Researcher: A tryptophan sits on a helix of this target, a Streptomyces tetratricopeptide repeat protein, with arginines nearby.

The target sequence: MFTELLGDAVRVLGPDNPDTLDVRHELARWRGRAGDAAGAAAAFAELVLDRIRVQGPDHPHTLLSRHNLALWTGEAGDAPGAAAAFAELVVDRRRVLGPEHPDTVKSARALAHWREQPGPHSHTVQ

The starting 71-residue minibinder: SEEIIRAALEIMAEMISRFRERSARTRAEAAARRPTGEEAERLRRDIVRAEKADIREIVRFGRQVNRILDQ

Folding the sequences together gives this model.
Amino acid sequence: MFTELLGDAVRVLGPDNPDTLDVRHELARWRGRAGDAAGAAAAFAELVLDRIRVQGPDHPHTLLSRHNLALWTGEAGDAPGAAAAFAELVVDRRRVLGPEHPDTVKSARALAHWREQPGPHSHTVQ
Amino acid sequence: SEEIIRAALEIMAEMISRFRERSARTRAEAAARRPTGEEAERLRRDIVRAEKADIREIVRFGRQVNRILDQ
Repeated sequence: MFTELLGDAVRVLGPDNPDTLDVRHELARWRGRAGDAAGAAAAFAELVLDRIRVQGPDHPHTLLSRHNLALWTGEAGDAPGAAAAFAELVVDRRRVLGPEHPDTVKSARALAHWREQPGPHSHTVQ
Repeated sequence: SEEIIRAALEIMAEMISRFRERSARTRAEAAARRPTGEEAERLRRDIVRAEKADIREIVRFGRQVNRILDQ
């Protein structure tokens, strides 16, 4: 299903067309919601590199894809990796969008969340 | 929320299937006319425009469901 749609978008529009990149973004999100956090993170990692190349590092869609990469990295069990990625993203979103922008606030909340999560090898007594 | 995700994935699969059927039919119909010159270019542009609109609709649907799930 998702692989077929992406193939169609690449064939019809080309791999670097903004609509093709949007297809990749939304399909990666739905992959994660369907329970494949690691697969979603891998797809977002590839997409971020292409969005930096095609749209630039400060483009709102590039920053959005970085947010989702960090999110699914954490959901896949790498809380320290997620926290590190969100920390970098918050700096960039503050610079590009401003500190009070809703998207900046959302990334800052995500950073706080992932900083509170134990790492993959941690044990929590409860 | 698992039921909503499952239903949304099924709807998206149907949207993709309908898109692929329409795209194939439209391209076959255009090819059967054996267009040349300006007609061929016009038909190609119209087909791509329609396919692009269908792809955008699928993306928009997915985004809308995600907004609901984030509530």

How do they meet?

Modeller: All structures and binding effects here come from computation, not measurement. Two binder helices cover that tryptophan, Trp30, and the target's hydrophobic Phe2, Leu5, Val12 and Leu13. Charged binder residues meet the target's Asp8, Asp19, Asp22, Glu26, Arg29 and Arg33. Each step mutates the running best binder, initially the starting one.

Researcher: Do R20L, R27P and R63F together damage the interface?

Modeller: Yes, predicted binding suffers badly. No reliable pose emerges, so the new contacts are unknown. The binder gives up Arg20's salt bridge to target Asp8 and Arg63's to Asp22 and Glu26, and proline may disrupt its first helix.

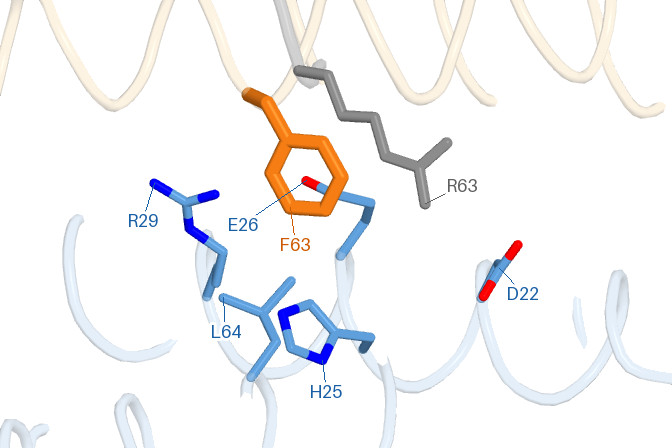
R63F near target Asp22, Glu26 and Arg29, with the old side chain gray, the new one orange and target residues blue. Each close-up shows one of several predicted models, with close polar atoms joined by dashes; the description keeps to bonds found in a majority of the models.

Researcher: With A13L, V48M and L69E, is the binder stronger or weaker?

Modeller: Much weaker, by prediction. Binder Leu13 still touches target Met1, and Met48 packs on target Val12. Late in the second helix, Glu69 trades leucine's packing on target Arg33 for salt bridges to Arg29 and Arg33, while binder Ile5 and Asn66 lose packing nearby. The new charge pairs may not repay that loss.

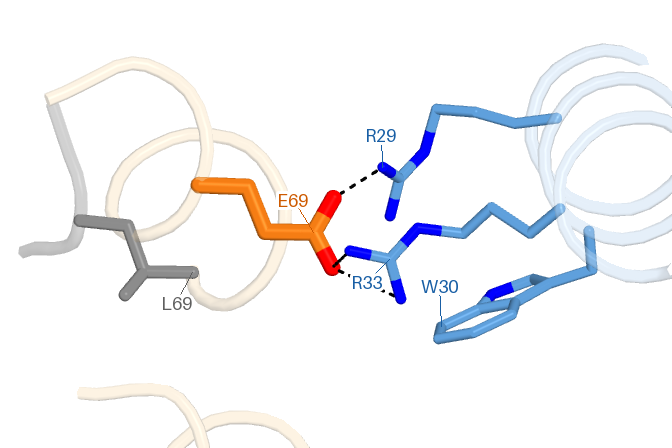
L69E by target Arg29, Trp30 and Arg33, with the old binder laid onto the new pose.

Researcher: True or false: I16V, E51V and L69Q would favor binding.

Modeller: False; they are expected to disfavor it. Binder Val16 and Gln69 keep their partners, and Val51 adds target Leu13. Elsewhere, binder Lys52 loses its salt bridge to target Asp19 and Arg63 nears the like-charged target Arg29, which may contribute.

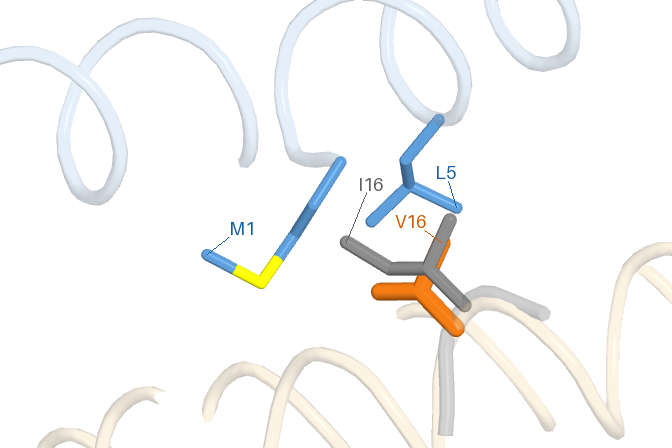
I16V beside target Met1 and Leu5.

Researcher: How do L9E, E51Q and R63D change affinity?

Modeller: They probably lower it. In the first helix, Glu9 exchanges target Phe2 for Met1 and puts a charge beside Trp30. Binder Gln51 stays on target Val12. Binder Asp63 pairs with target Arg29, but replaces arginine's salt bridges and faces the like-charged Glu26.

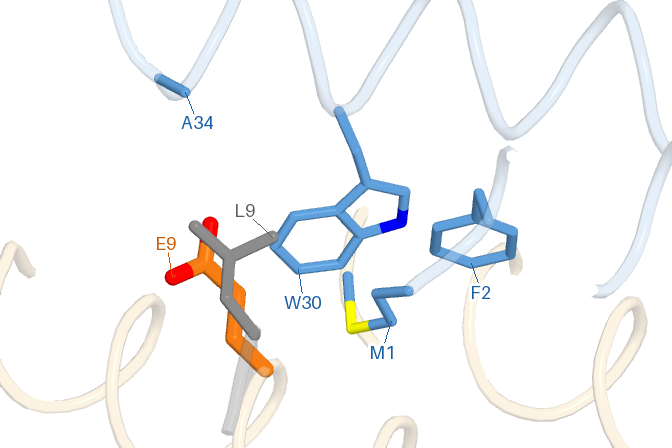
L9E among target Met1, Phe2 and Trp30.

Researcher: Consider I5T, L9E and R63D. Do they raise, lower or preserve binding?

Modeller: They roughly preserve predicted binding, and the running best stays. Binder Glu9 and Asp63 behave as before, while Thr5 keeps target Trp30 but loses Arg33. The shared mutations are thus tolerable here, suggesting that either E51Q hurt in the previous step or I5T compensates now.

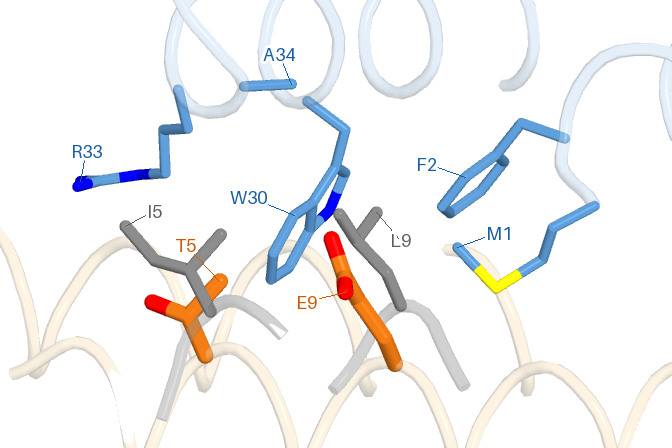
L9E and I5T near target Phe2, Trp30 and Arg33.

Researcher: Would I5D with R20K harm the interface?

Modeller: Yes, binding likely suffers. Binder Asp5 turns packing on target Arg33 into a salt bridge. Lys20 keeps the bridge to target Asp8 but lacks arginine's packing on Glu4, and binder Arg63 loses target Glu26. Matching charges alone seems insufficient.

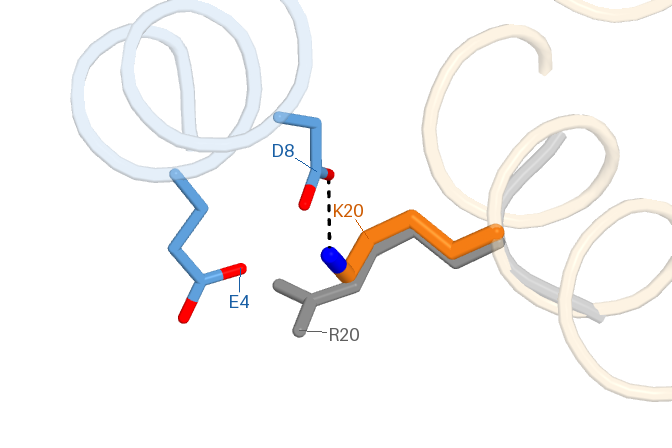
R20K by target Glu4 and Asp8, with the old binder laid onto the new pose.

Researcher: Would you call the binder with V59F and L69N stronger or weaker?

Modeller: Far weaker in the prediction, with no dependable pose. Binder Val59 packed on target Val23, and Leu69 on Arg33. Phenylalanine may fit poorly beside the neighboring target acids, and asparagine offers less hydrophobic surface than leucine, but both explanations are guesses.

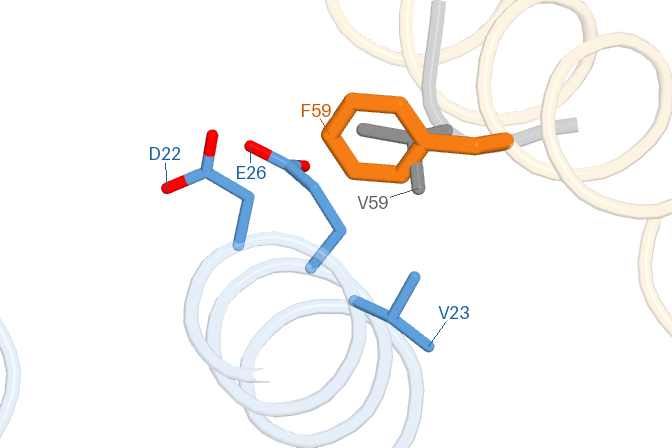
V59F near target Asp22, Val23 and Glu26.

Researcher: True or false: G37P, I47E, E51Y and G62S would favor binding.

Modeller: True, as modelled, and all four enter the running best. In the second helix, Glu51 touched only target Val12; tyrosine spreads over Asp8, Ala9, Val12 and Leu13 and hydrogen-bonds to Ala9's backbone. Binder Ser62 hydrogen-bonds to target Glu26 as well as Trp30, which glycine's backbone already reached. Binder Pro37 and Glu47 make no lasting contact in this pose. The broad ring and added hydroxyl are plausible contributors, though neither is isolated.

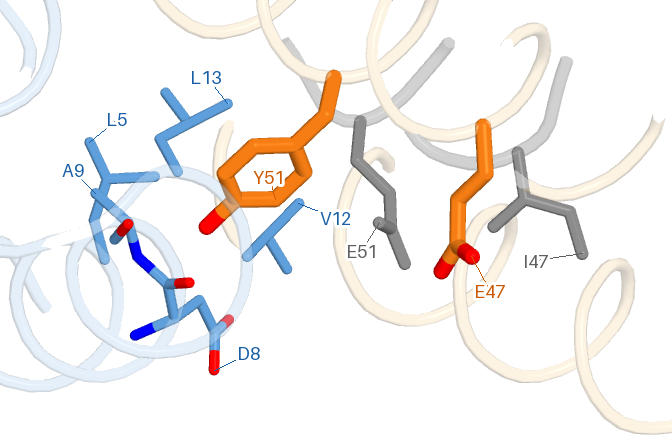
E51Y and I47E near target Asp8, Ala9, Val12 and Leu13.

Researcher: What do R20Y, R56K, V59R and S62R do to affinity?

Modeller: They probably lower it sharply, and no convincing pose forms. Binder Arg20 had been bridging target Glu4 and Asp8, which tyrosine cannot do. Lys56 retains the charge that faced target Asp19. The new arginines could crowd target Glu26, where binder Val59 packed and Ser62 hydrogen-bonded, but the cause is unresolved.

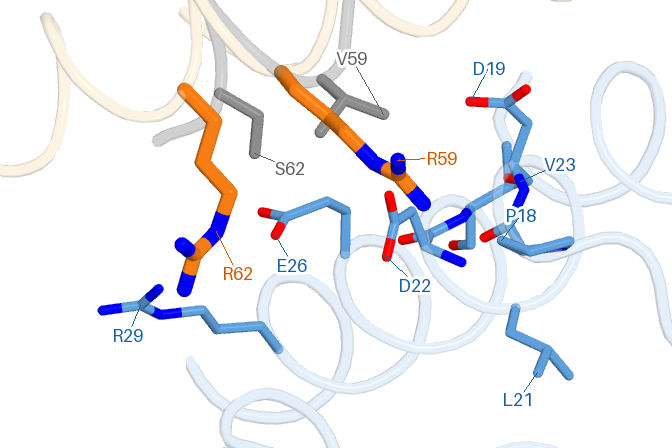
S62R and V59R near target Asp22, Glu26 and Arg29, with the variant laid onto the earlier pose.

Researcher: Consider R20L with R56V. Is binding raised, lowered or preserved?

Modeller: Lowered, the prediction says. Binder Leu20 packs on target Glu4 and Asp8 without arginine's salt bridges, and Val56 hardly reaches target Asp19, its predecessor's partner. These acids apparently prefer positive neighbors to hydrophobic ones.

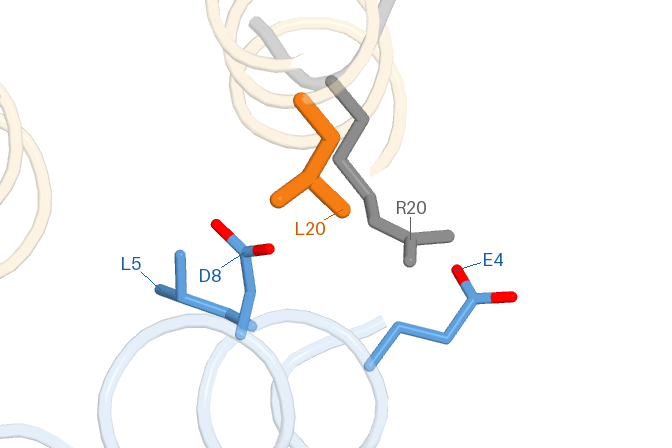
R20L beside target Glu4, Leu5 and Asp8.

Researcher: Can you tell me whether A8W and V59H damage the interface?

Modeller: Yes, binding likely suffers greatly. Binder Trp8 only grazes target Trp30, as alanine did. His59 keeps valine's packing on target Asp22 and Glu26 and adds a hydrogen bond to Glu26. Binder Ile5, Ile55 and Arg63 lose contacts, but that hardly explains so large a drop.

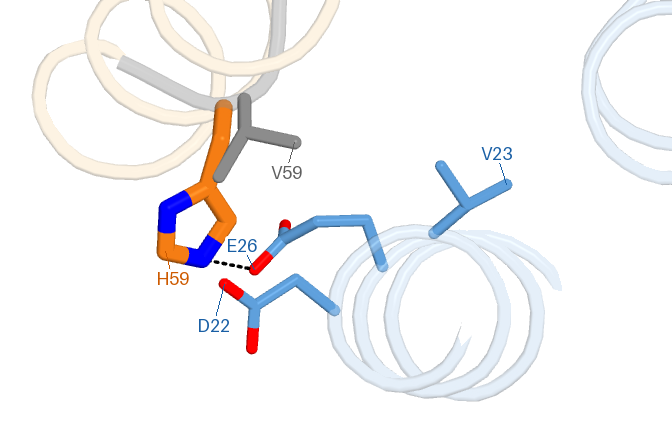
V59H by target Asp22, Val23 and Glu26.

Researcher: Do Y51F, I58V and V59R make a stronger or weaker binder?

Modeller: A stronger one, by prediction, and all three carry forward. Binder Phe51 loses tyrosine's hydrogen bond but adds target Leu5, which the shorter Val58 releases while staying on Phe2. Arg59 keeps valine's packing and adds salt bridges to target Asp22 and Glu26, plausibly offsetting binder Arg56's lost bridge to Asp19. V59R also appeared in a step that fared badly, so its companions evidently matter.

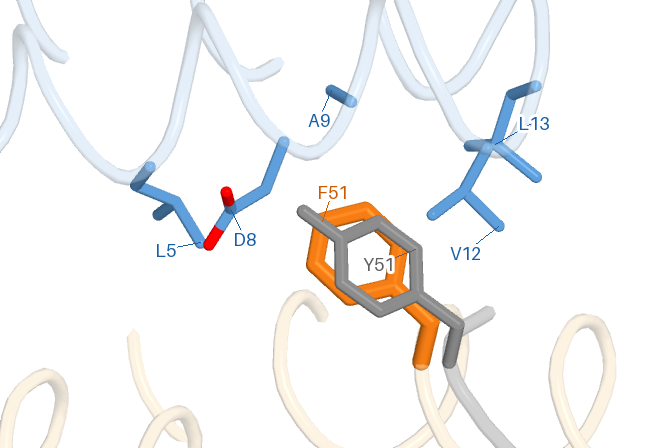
Y51F among target Leu5, Asp8, Ala9, Val12 and Leu13.

Researcher: True or false: R27L, E47K, V65L and N66T would favor binding.

Modeller: False; they should strongly disfavor it. Binder Leu27 removes a positive charge near target Arg11, but Lys47 breaks the salt bridge that Glu47 now makes there. Binder Leu65 stays on target Trp30, while Thr66 moves asparagine's hydrogen bond from target Arg33 to Arg29. Binder Lys52 loses its bridge to target Asp19 as Arg56 regains one. The charge reversal is a reasonable suspect.

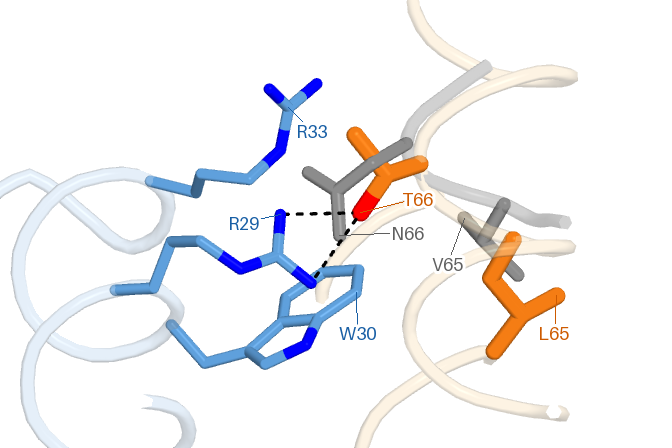
N66T and V65L near target Arg29, Trp30 and Arg33.

Researcher: How does affinity respond to I5T with N66E?

Modeller: It probably falls. Binder Thr5 keeps isoleucine's partners, target Trp30 and Arg33. Glu66 gains a salt bridge to target Arg29 but drops asparagine's hydrogen bond to Arg33. That bond may matter more, although threonine's smaller hydrophobic surface could also cost something.

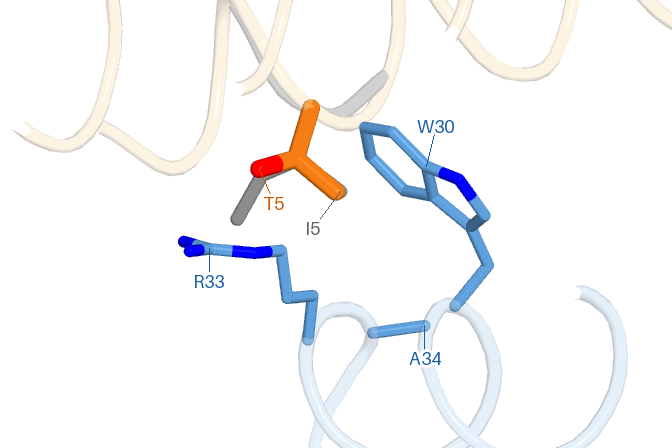
I5T beside target Trp30, Arg33 and Ala34.

Researcher: Consider F51Y with D54F. Do they raise, lower or preserve binding?

Modeller: They raise predicted binding and join the running best. Binder Tyr51 gives up target Ala9 and Leu13, keeps Leu5, Asp8 and Val12, and hydrogen-bonds to Asp8. One helical turn along, Asp54 had no stable partner, whereas Phe54 packs on target Leu5. Covering that leucine with a ring probably helps, though the two mutations share the credit.

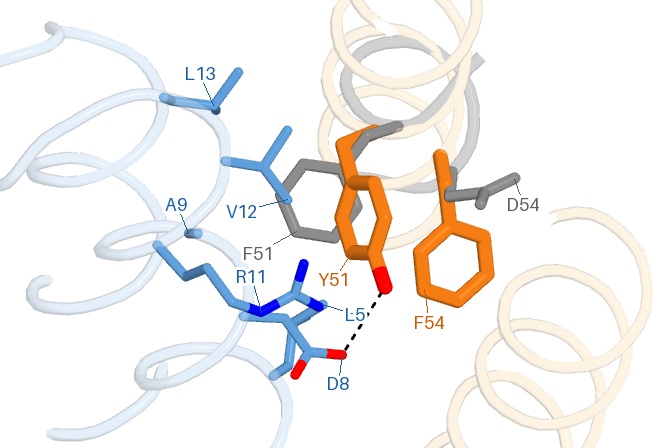
F51Y and D54F near target Leu5, Asp8 and Val12.

Researcher: Do L9A, A13S, E47D and D70N hurt the interface?

Modeller: Yes, binding likely suffers. Binder Ser13 still meets target Met1, but Ala9 scarcely reaches Trp30, where leucine packed. The shorter Asp47 loses the salt bridge to target Arg11, and neutral Asn70 loses the one to Arg33. Both reach and charge appear to count.

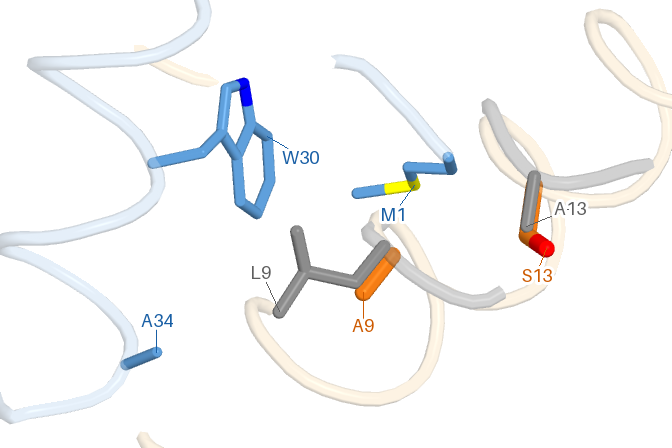
L9A and A13S near target Met1 and Trp30.

Researcher: With V48P and L69D, would the binder be stronger or weaker?

Modeller: Much weaker, as computed. Binder Pro48 shifts from target Leu13 to Val12 and may strain the second helix. Asp69 keeps target Arg33 but loses leucine's packing on Trp30, and binder Asp70 loses its bridge to Arg33.

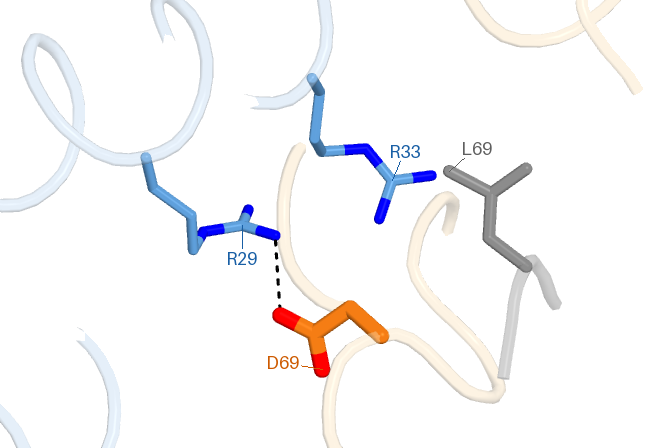
L69D by target Arg29 and Arg33, with the old binder laid onto the new pose.

Researcher: Which design is best overall?

Modeller: The one carrying G37P, I47E, E51Y, D54F, I58V, V59R and G62S. Its predicted binding is far better than the starting binder's, and its interface is modelled with confidence.

The final sequence: SEEIIRAALEIMAEMISRFRERSARTRAEAAARRPTPEEAERLRRDEVRAYKAFIREVRRFSRQVNRILDQ

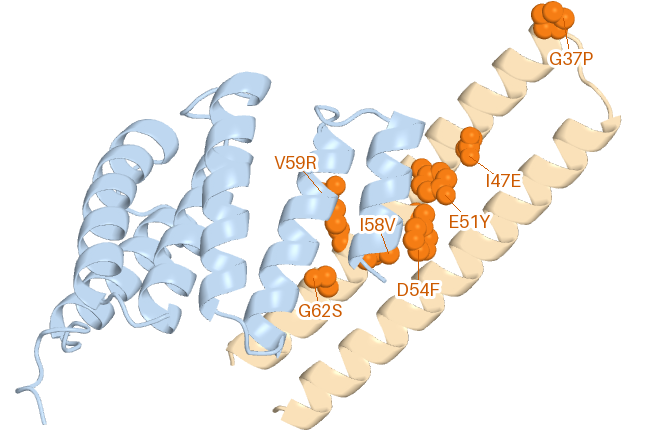
The whole final complex, with the target pale blue, the binder pale orange and side chains that differ from the start as orange spheres.

Researcher: What does this target want from a binder?

Modeller: The predictions favor aromatic rings at binder positions 51 and 54, over the target's Leu5 and Val12 patch. They favor hydrophobic cover for target Trp30 from binder Ile5, Leu9, Met12, Val65 and Leu69, although positions 5 and 9 show some tolerance.

The favored polar contacts are binder Arg20 with target Glu4 and Asp8, Glu47 with Arg11, Lys52 with Asp19, Arg59 with Asp22, Ser62 with Glu26 and Trp30, and Asn66 and Asp70 with Arg33.

Since mutations always came in groups, individual effects remain inferences. Still, the predictions argue against replacing binder Arg20, putting polar or acidic residues at 69, shortening or reversing the acid at 47, using phenylalanine or histidine at 59, placing proline within a contacting stretch of helix, or adding a salt bridge at the expense of existing packing.